The target is a transcriptional regulator from Acinetobacter, possibly a single domain of it.

Target sequence: MSNQIHIDEEIMKMSAYVENMKQDSDRGAVLSFAAALEERLKEIIILFLRDSKSASELLNGFNAPLGTFSAKILMAHALGLITDKEFKEIQTLRKIRNRFAHSWENIDFETNDIKAILYTLPVIGLSPEEKSKPKAYFYNWAGLLLARLLWRNNYSKKEKRKEGEFDNLSKVIDNHPHLL

Starting minibinder sequence: SSNPYYDFFLVVSLVQDAYELKERGDKELFDEGVDIFKRYVELRENGKDVSEVVEEAKEALERVKEKLAQ

This is the structural model for those sequences.
Amino acid sequence: MSNQIHIDEEIMKMSAYVENMKQDSDRGAVLSFAAALEERLKEIIILFLRDSKSASELLNGFNAPLGTFSAKILMAHALGLITDKEFKEIQTLRKIRNRFAHSWENIDFETNDIKAILYTLPVIGLSPEEKSKPKAYFYNWAGLLLARLLWRNNYSKKEKRKEGEFDNLSKVIDNHPHLL
Amino acid sequence: SSNPYYDFFLVVSLVQDAYELKERGDKELFDEGVDIFKRYVELRENGKDVSEVVEEAKEALERVKEKLAQ
């Protein structure tokens, strides 16, 4: 009964997600991956913040202050939930996405300036032949980043914010409410 | 599994979960995970079959997850 072997459900979801992106145009894959990163950052931030209506209002709703991709990137970086290197990688993705968004031409990962940007990103476990293929390069980088950010949930949970313990006056007032 | 993204994520997951065991003082499974990861990367970079090392990763990840649940 091979189904009793524990297969990480998140691994299956991530691998299916990457496989499905291969059916998209290069433009579609970039847009889809940017959306996936936004969801990872949202989850990383919400797991770190106190469970509160305030946290929900920051991230959810029409005019949420952290409702945009840009805002989530800045907040995650400012909170130390992504590294300087990860911040640069995500900003590089946005540069690629913007290149696709500002062109009506039929461009793709083989386009010289896009390919040059892609080759600045970190990859691992690619043969020389695979490294020469911009699409394979993109998916290796994207998969590695996605995996790192999925596991970042564990850090966010471990470091979840708690209500602070502040000055002695607050404690005095709490213990002696009649002094007010 | 024939999905190369599944194999990649499996091996990466092993290292990332095993790091937590190292922080708990169980360095043996972490060292095993790192060894599997290095062998996977070498085989992939040389275009060689990864089936055996992926099976090792699956078995190791199950042991890591069992210990993390303790």
């Amino acid at each position: 009964m091979s189904n009793q072997i524990h297969i990480d459900e998140e691994i299956m979801k991530m691998s299916a997600y990457v496989e499905n992106m291969k059916q998209d145009s290069d433009r579609g894959a970039v847009l889809s991956f940017a959306a996936a990163l936004e969801e990872r950052l949202k989850e990383i931030i919400i797991l770190f913040l106190r469970d509160s209506k305030s946290a929900s209002e920051l991230l959810n709703g029409f005019n949420a202050p952290l409702g945009t991709f840009s805002a989530k990137i800045l907040m995650a970086h400012a909170l130390g939930l992504i590294t300087d290197k990860e911040f640069k990688e995500i900003q590089t993705l946005r540069k690629i996405r913007n290149r696709f968004a500002h062109s009506w031409e039929n461009i793709d990962f083989e386009t010289n300036d896009i390919k040059a940007i892609l080759y600045t990103l970190p990859v691992i476990g690619l043969s020389p032949e695979e490294k020469s293929k911009p699409k394979a390069y993109f998916y290796n980088w994207a998969g590695l980043l996605l995996a790192r950010l999925l596991w970042r949930n564990n850090y966010s949970k471990k470091e979840k914010r708690k209500e602070g313990e502040f000055d002695n006056l607050s404690k005095v007032i709490d213990n002696h409410p009649h002094l007010l | 599994s024939s999905n190369p993204y599944y194999d990649f994520f499996l091996v990466v997951s092993l290292v990332q979960d095993a790091y937590e065991l190292k922080e708990r003082g169980d360095k043996e499974l972490f060292d095993e995970g790192v060894d599997i990861f290095k062998r996977y990367v070498e085989l992939r970079e040389n275009g060689k079959d990864v089936s055996e090392v992926v099976e090792e990763a699956k078995e190791a990840l199950e042991r890591v997850k069992e210990k993390l649940a303790q």

However plausible they seem, the structures and binding effects described here are computed, not measured.

## Mutant 1: p.Asn3Gln and p.Glu45Thr

The starting design is the current lead. Its loop residue Asn3 grazes target Ser15 and Glu19, while Glu45, on helix 2, rests against target Gly125.

The result is a large predicted loss, and neither change is kept. The mutant cannot be placed reliably on the target, so there are no contacts to show which change is responsible.

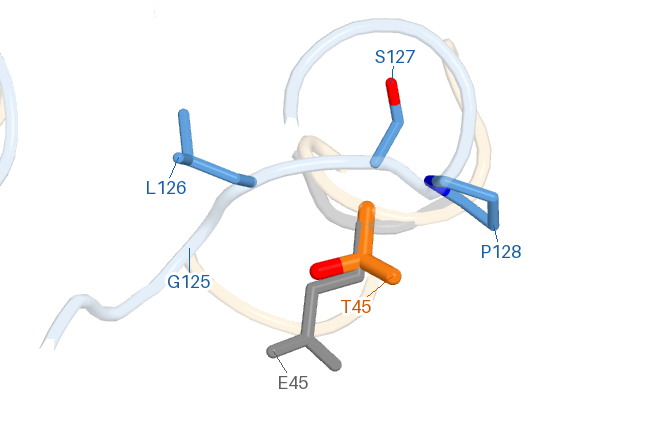
The p.Glu45Thr change, overlaid on the lead's pose near target Gly125 to Pro128, with the old side chain gray, the new one orange and target residues blue. Each close-up shows one of several predicted models, with close polar atoms joined by dashes; only those that persist from model to model count as bonds in the text.

## Mutant 2: p.Glu45His

Here binder Glu45, the neighbor of target Gly125, changes alone.

The modelled interaction gets weaker, so glutamate stays. Again no trustworthy binding arrangement emerges. A flexible, acidic side chain may suit this target loop better than a ring, but that is conjecture.

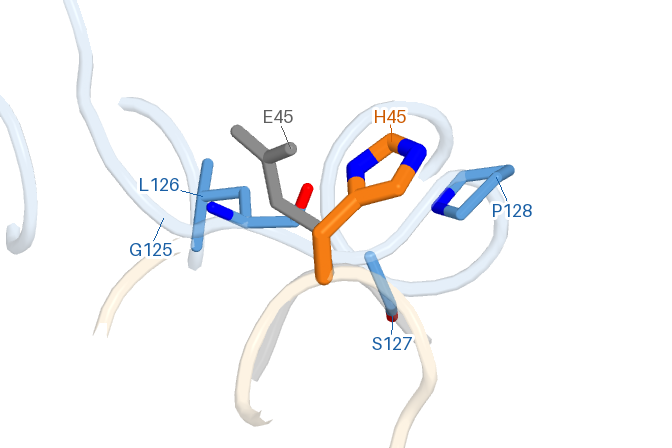
The p.Glu45His change beside target Gly125, Leu126, Ser127 and Pro128.

## Mutant 3: p.Phe8Met and p.Val12Tyr

Both positions lie on binder helix 1. Phe8 sits against target Ile124 and Leu144, and Val12 just reaches target Ala147.

This mutant is expected to be a stronger binder and becomes the current lead. Met8 meets target Gly143, and Tyr12 covers target Leu144 and Trp151. Binder Tyr5 and Ser13 lose contact with target Glu19 and Trp151, respectively. Flexible methionine may fit the surface better, or tyrosine may bury more of it; this pair cannot separate the two.

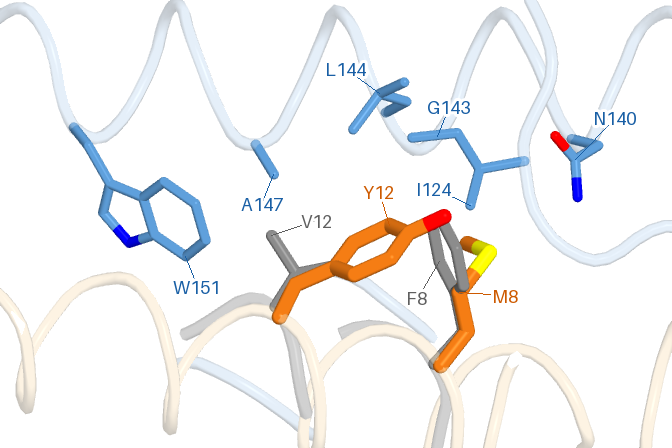
The p.Phe8Met and p.Val12Tyr changes among target Ile124, Gly143, Leu144, Ala147 and Trp151.

## Mutant 4: p.Phe9Met

Phe9, on binder helix 1, occupies a largely nonpolar patch formed by target Met14, Ser15, Val18, Gly143 and Ala147.

Predicted binding is essentially unchanged, and the lead keeps Phe9. Met9 trades target Val18 and Ala147 for Ile11, while binder Asn3 and Tyr5 pick up contacts nearby. The patch seems to accept either hydrophobic side chain.

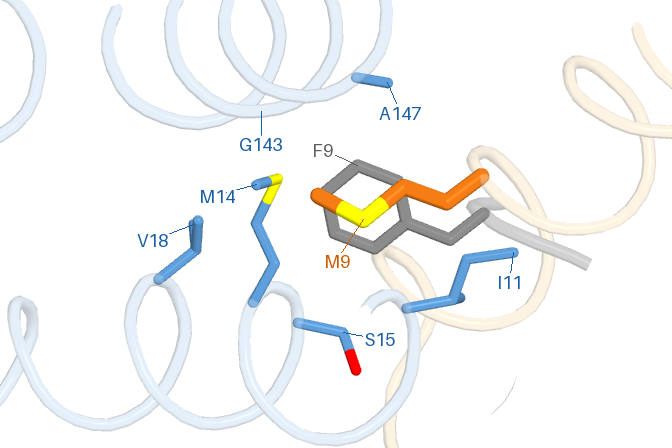
The p.Phe9Met change with target Ile11, Met14, Ser15, Val18, Gly143 and Ala147.

## Mutant 5: p.Tyr5His and p.Arg44Lys

Binder Tyr5, on helix 1, lies across target Ser15, Val18, Lys22 and Tyr139. Binder Arg44, on helix 2, touches target Gly125, hydrogen-bonds to its backbone and forms a salt bridge with target Glu130.

The pair brings a predicted loss and is dropped. His5 keeps target Ser15 and Val18 and hydrogen-bonds to the Tyr139 backbone, but misses Lys22. Lys44 preserves the salt bridge without the backbone hydrogen bond. Either the smaller ring or the loss of arginine's branched, hydrogen-bonding tip could be the cost.

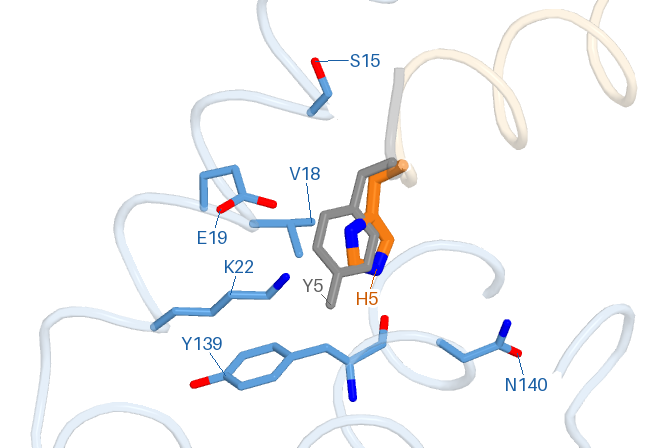
The p.Tyr5His change near target Ser15, Val18, Lys22 and Tyr139.

## Mutant 6: p.Phe9Tyr and p.Tyr12Asn

Binder Phe9 fills the patch around target Met14 and Gly143, and binder Tyr12 leans on target Leu144 and Trp151.

A weaker binder is expected, so the current lead stands. Tyr9 exchanges target Val18 and Ala147 for Ile11. Asn12 only brushes target Trp151, although binder Met8 gains target Leu144. A hydroxyl in nonpolar surroundings may be unfavorable, as may a short polar amide at position 12.

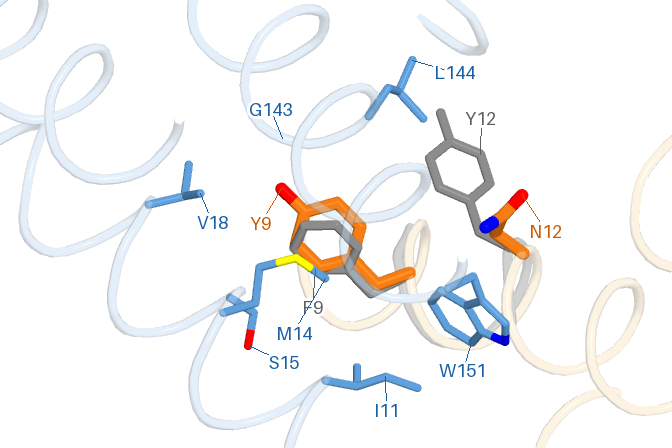
The p.Phe9Tyr and p.Tyr12Asn changes with target Ile11, Met14, Gly143, Leu144 and Trp151.

## Mutant 7: p.Phe9Met and p.Asp17Gly

Binder Phe9, in its patch around target Met14, changes together with Asp17, a helix 1 residue with no lasting target contact.

The modelled interaction gets stronger, and both changes enter the current lead. Met9 touches target Met14, Ser15 and Gly143, and Gly17 lightly meets target Trp151. Binder Tyr5, Met8 and Tyr12 add target Glu19, Leu144 and Ala147, respectively. Because p.Phe9Met alone is neutral, the comparison points to p.Asp17Gly, at least alongside Met9. Glycine's own contact explains little; perhaps removing a charged side chain lets the helix settle better.

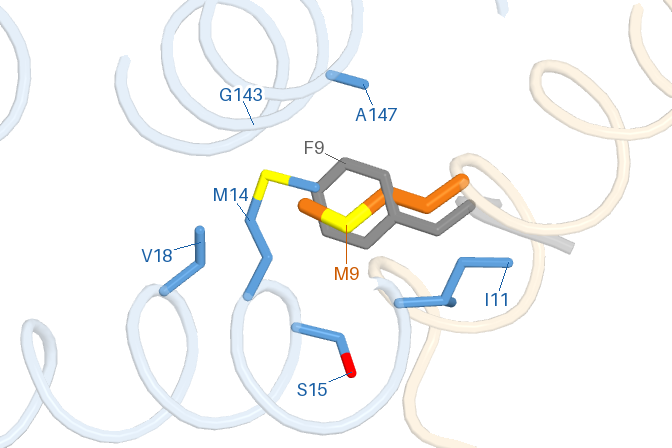
The p.Phe9Met change amid target Met14, Ser15, Val18, Gly143 and Ala147.

## Mutant 8: p.Glu62His

Glu62, on binder helix 3, sits near target Asp8, which is also negatively charged.

The modelled interaction holds level, and the change is not kept. His62 removes the pairing of like charges but makes no persistent contact. The repulsion may be minor, perhaps because water screens it.

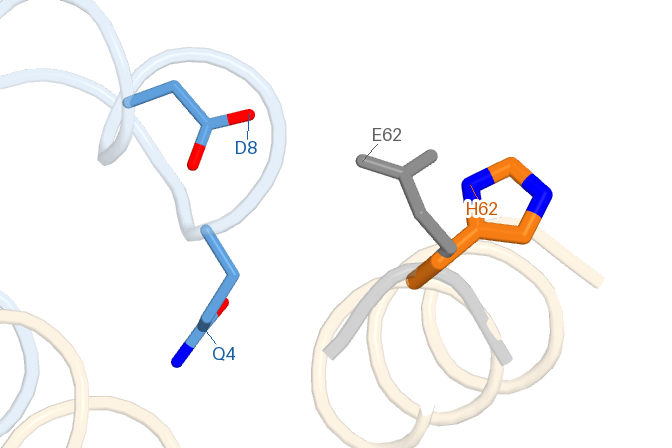
The p.Glu62His change near target Gln4 and Asp8.

## Mutant 9: p.Tyr5Met and p.Arg44Ile

Binder Tyr5 now spans target Ser15, Val18, Glu19, Lys22 and Tyr139, while binder Arg44 holds target Gly125 and Glu130.

This is a predicted loss, leaving the lead in place. Met5 gains target Gly143 but gives up Glu19 and Lys22. Ile44 touches target Gly125 with neither polar link. Binder Tyr12 also leaves target Trp151, and binder Glu23 loses a salt bridge to target Lys158. Nonpolar contact probably cannot replace the lost polar interactions.

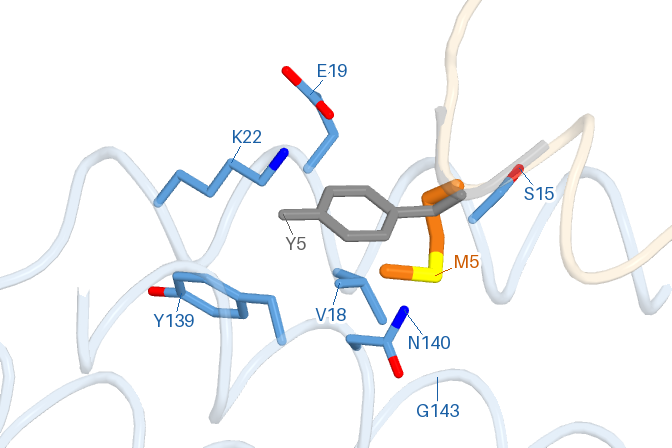
The p.Tyr5Met change with target Ser15, Val18, Glu19, Lys22, Tyr139 and Gly143.

## Mutant 10: p.Met8Tyr and p.Ser13Leu

On binder helix 1, Met8 contacts target Gly143 and Leu144, and Ser13 touches and hydrogen-bonds to target Trp151.

The modelled interaction gets much weaker, and both changes are discarded. Tyr8 hydrogen-bonds to target Asn140 and the Gly125 backbone, and Leu13 reaches target Ile7, Ile11 and Trp151. However, the serine's hydrogen bond disappears, and binder Tyr12, Glu20 and Glu23 lose target Trp151, Asn154 and Lys158, respectively. Added bulk at either position may displace the rest of the helix, outweighing the new local contacts.

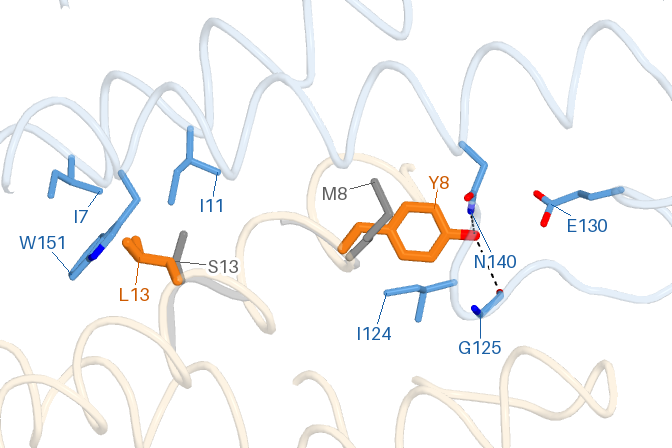
The p.Met8Tyr and p.Ser13Leu changes among target Ile7, Ile11, Gly125, Asn140 and Trp151.

## Mutant 11: p.Ser13Arg

Binder Ser13, hydrogen-bonded to target Trp151, now changes by itself.

The mutant is expected to be a weaker binder, so serine remains. Arg13 lies against target Ile7 and Trp151 without that bond. Binder Glu20, Glu23 and Glu45 lose polar links to target Asn154, Lys158 and Gly125, respectively. Together with mutant 10, this suggests limited room at position 13.

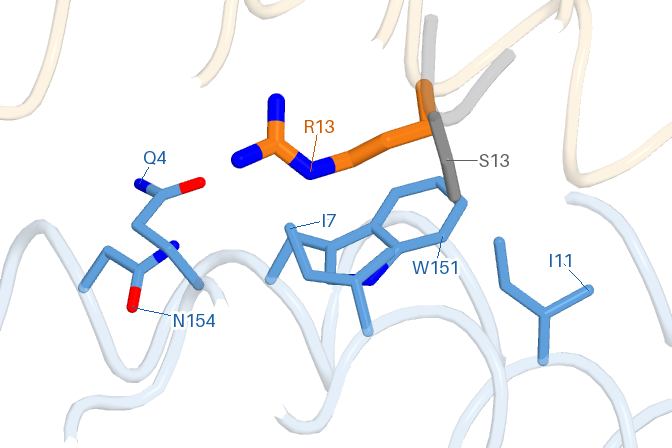
The p.Ser13Arg change beside target Ile7, Ile11, Trp151 and Asn154.

## Mutant 12: p.Gly17Gln and p.Arg44Asp

Binder Gly17 skims target Trp151, and binder Arg44 links target Gly125 and Glu130.

A large predicted loss follows, and the current lead is retained. No dependable complex is available to interpret. Aspartate could repel target Glu130, and glutamine could crowd target Trp151, but both are guesses from chemistry.

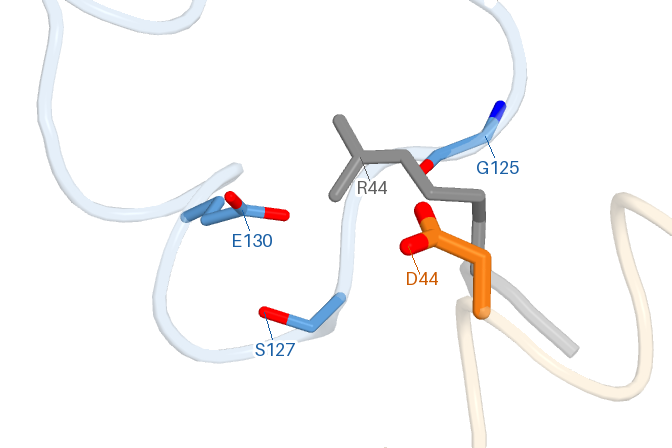
The p.Arg44Asp change near target Gly125, Ser127 and Glu130.

## Mutant 13: p.Tyr12Val

Binder Tyr12 now contacts target Leu144, Ala147, Arg148 and Trp151. This change restores the starting residue.

It gives a predicted gain, and the mutant becomes the current lead. Val12 touches only target Ala147, while binder Met8 gains target Ile124. Binder Tyr6, Glu20 and Glu23 lose target Ser15, Asn154 and Lys158, respectively, so the contacts do not readily explain the gain. A compact nonpolar residue may seat the helix better than bulky tyrosine or polar asparagine. The result also suggests that Met8 drives the gain in mutant 3, though the surrounding sequence differs.

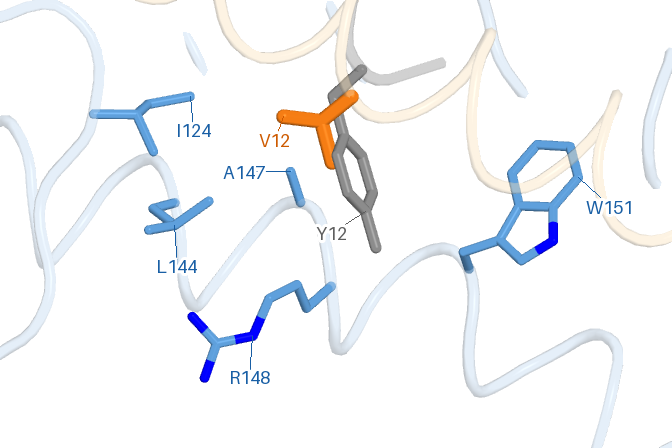
The p.Tyr12Val change with target Ile124, Leu144, Ala147, Arg148 and Trp151.

## Mutant 14: p.Gln16Val and p.Gly17Ser

Gln16, on binder helix 1, lies along target Arg148 and Trp151, and neighboring Gly17 grazes the same tryptophan.

The modelled interaction gets weaker, and neither change is carried forward. Both new residues touch target Trp151, but Val16 misses target Arg148. Valine may be too short, or even serine may be too large at position 17.

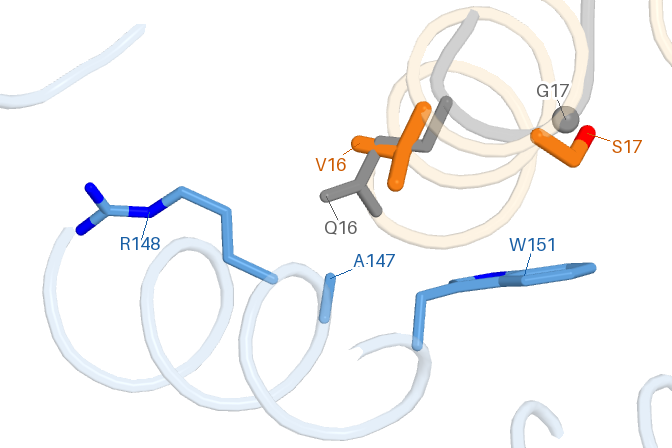
The p.Gln16Val and p.Gly17Ser changes beside target Ala147, Arg148 and Trp151.

## Mutant 15: p.Asn46Lys

Asn46, on binder helix 2, has no consistent partner on the target.

Predicted binding stays about the same, and the lead keeps asparagine. Lys46 finds no partner either, so its charge is probably too remote to matter.

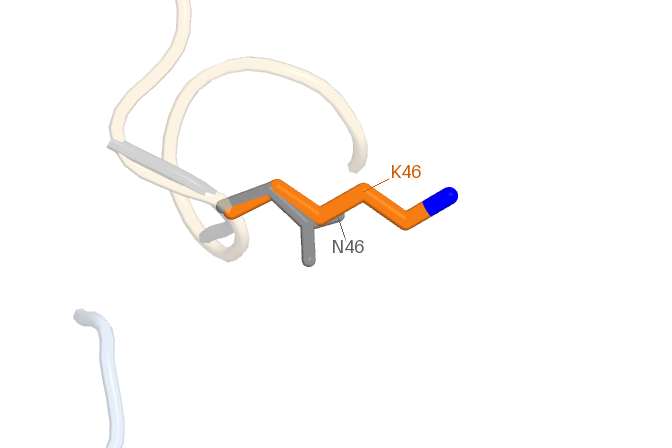
The p.Asn46Lys change, with no target residue near enough to draw.

## Mutant 16: p.Tyr5Arg and p.Arg44Thr

Binder Tyr5 covers target Ser15, Val18, Glu19, Lys22 and Tyr139, and hydrogen-bonds to that lysine. Binder Arg44 still engages target Gly125 and Glu130.

A much weaker binder is expected, and the mutant is set aside. Arg5 forms a salt bridge with target Glu19, but approaches positively charged Lys22 and loses Tyr139. Thr44 touches target Gly125 without either polar link. Binder Asn3 and Met8 also lose target Ser15 and Ile124, respectively. The new salt bridge apparently cannot offset these combined costs.

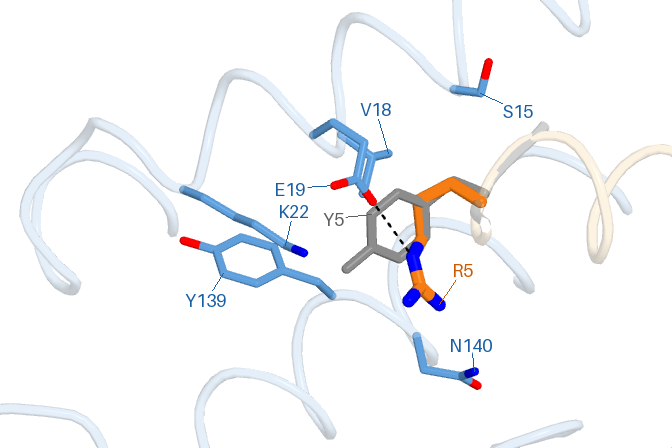
The p.Tyr5Arg change among target Ser15, Val18, Glu19, Lys22 and Tyr139.

## The best design and what the predictions favor

Mutant 13 is the best overall. It carries p.Phe8Met, p.Phe9Met and p.Asp17Gly, and is expected to be a much stronger binder than the start.

Final sequence: SSNPYYDMMLVVSLVQGAYELKERGDKELFDEGVDIFKRYVELRENGKDVSEVVEEAKEALERVKEKLAQ

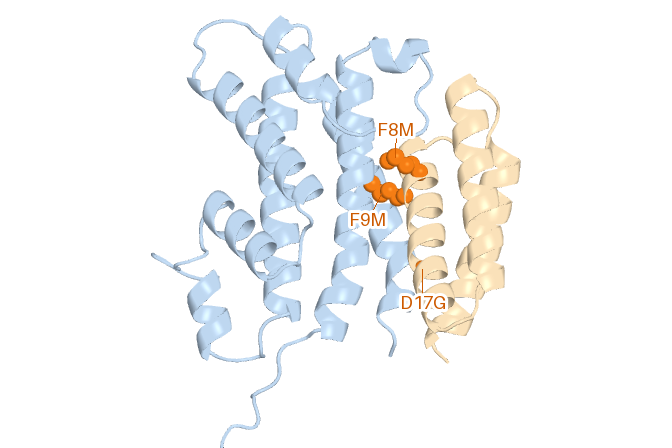
The whole final complex, with the target pale blue, the binder pale orange and side chains that differ from the start as orange spheres.

Binder helix 1 carries most of this confidently modelled interface. Facing target Gly143, Leu144 and Ala147, the predictions favor nonpolar side chains: probably methionine at binder position 8, methionine or phenylalanine at 9, and compact valine at 12. Around target Trp151 they favor small residues, serine at 13 and glycine at 17, with glutamine at 16 reaching target Arg148.

The predictions also favor keeping the binder's aromatic Tyr5 against target Val18, Lys22 and Tyr139, its Arg44 between target Gly125 and Glu130, and its Glu45 beside the Gly125 loop. Tyr5 and Arg44 never change alone, so their separate contributions remain uncertain. The changes tried at binder positions 46 and 62 make little difference.

The modelled results argue against bulk at binder positions 12 and 13, histidine at 45, and combinations that sacrifice the polar links of Arg44. Against this target, they favor side chains that fit without disturbing their neighbors over those that simply touch more surface.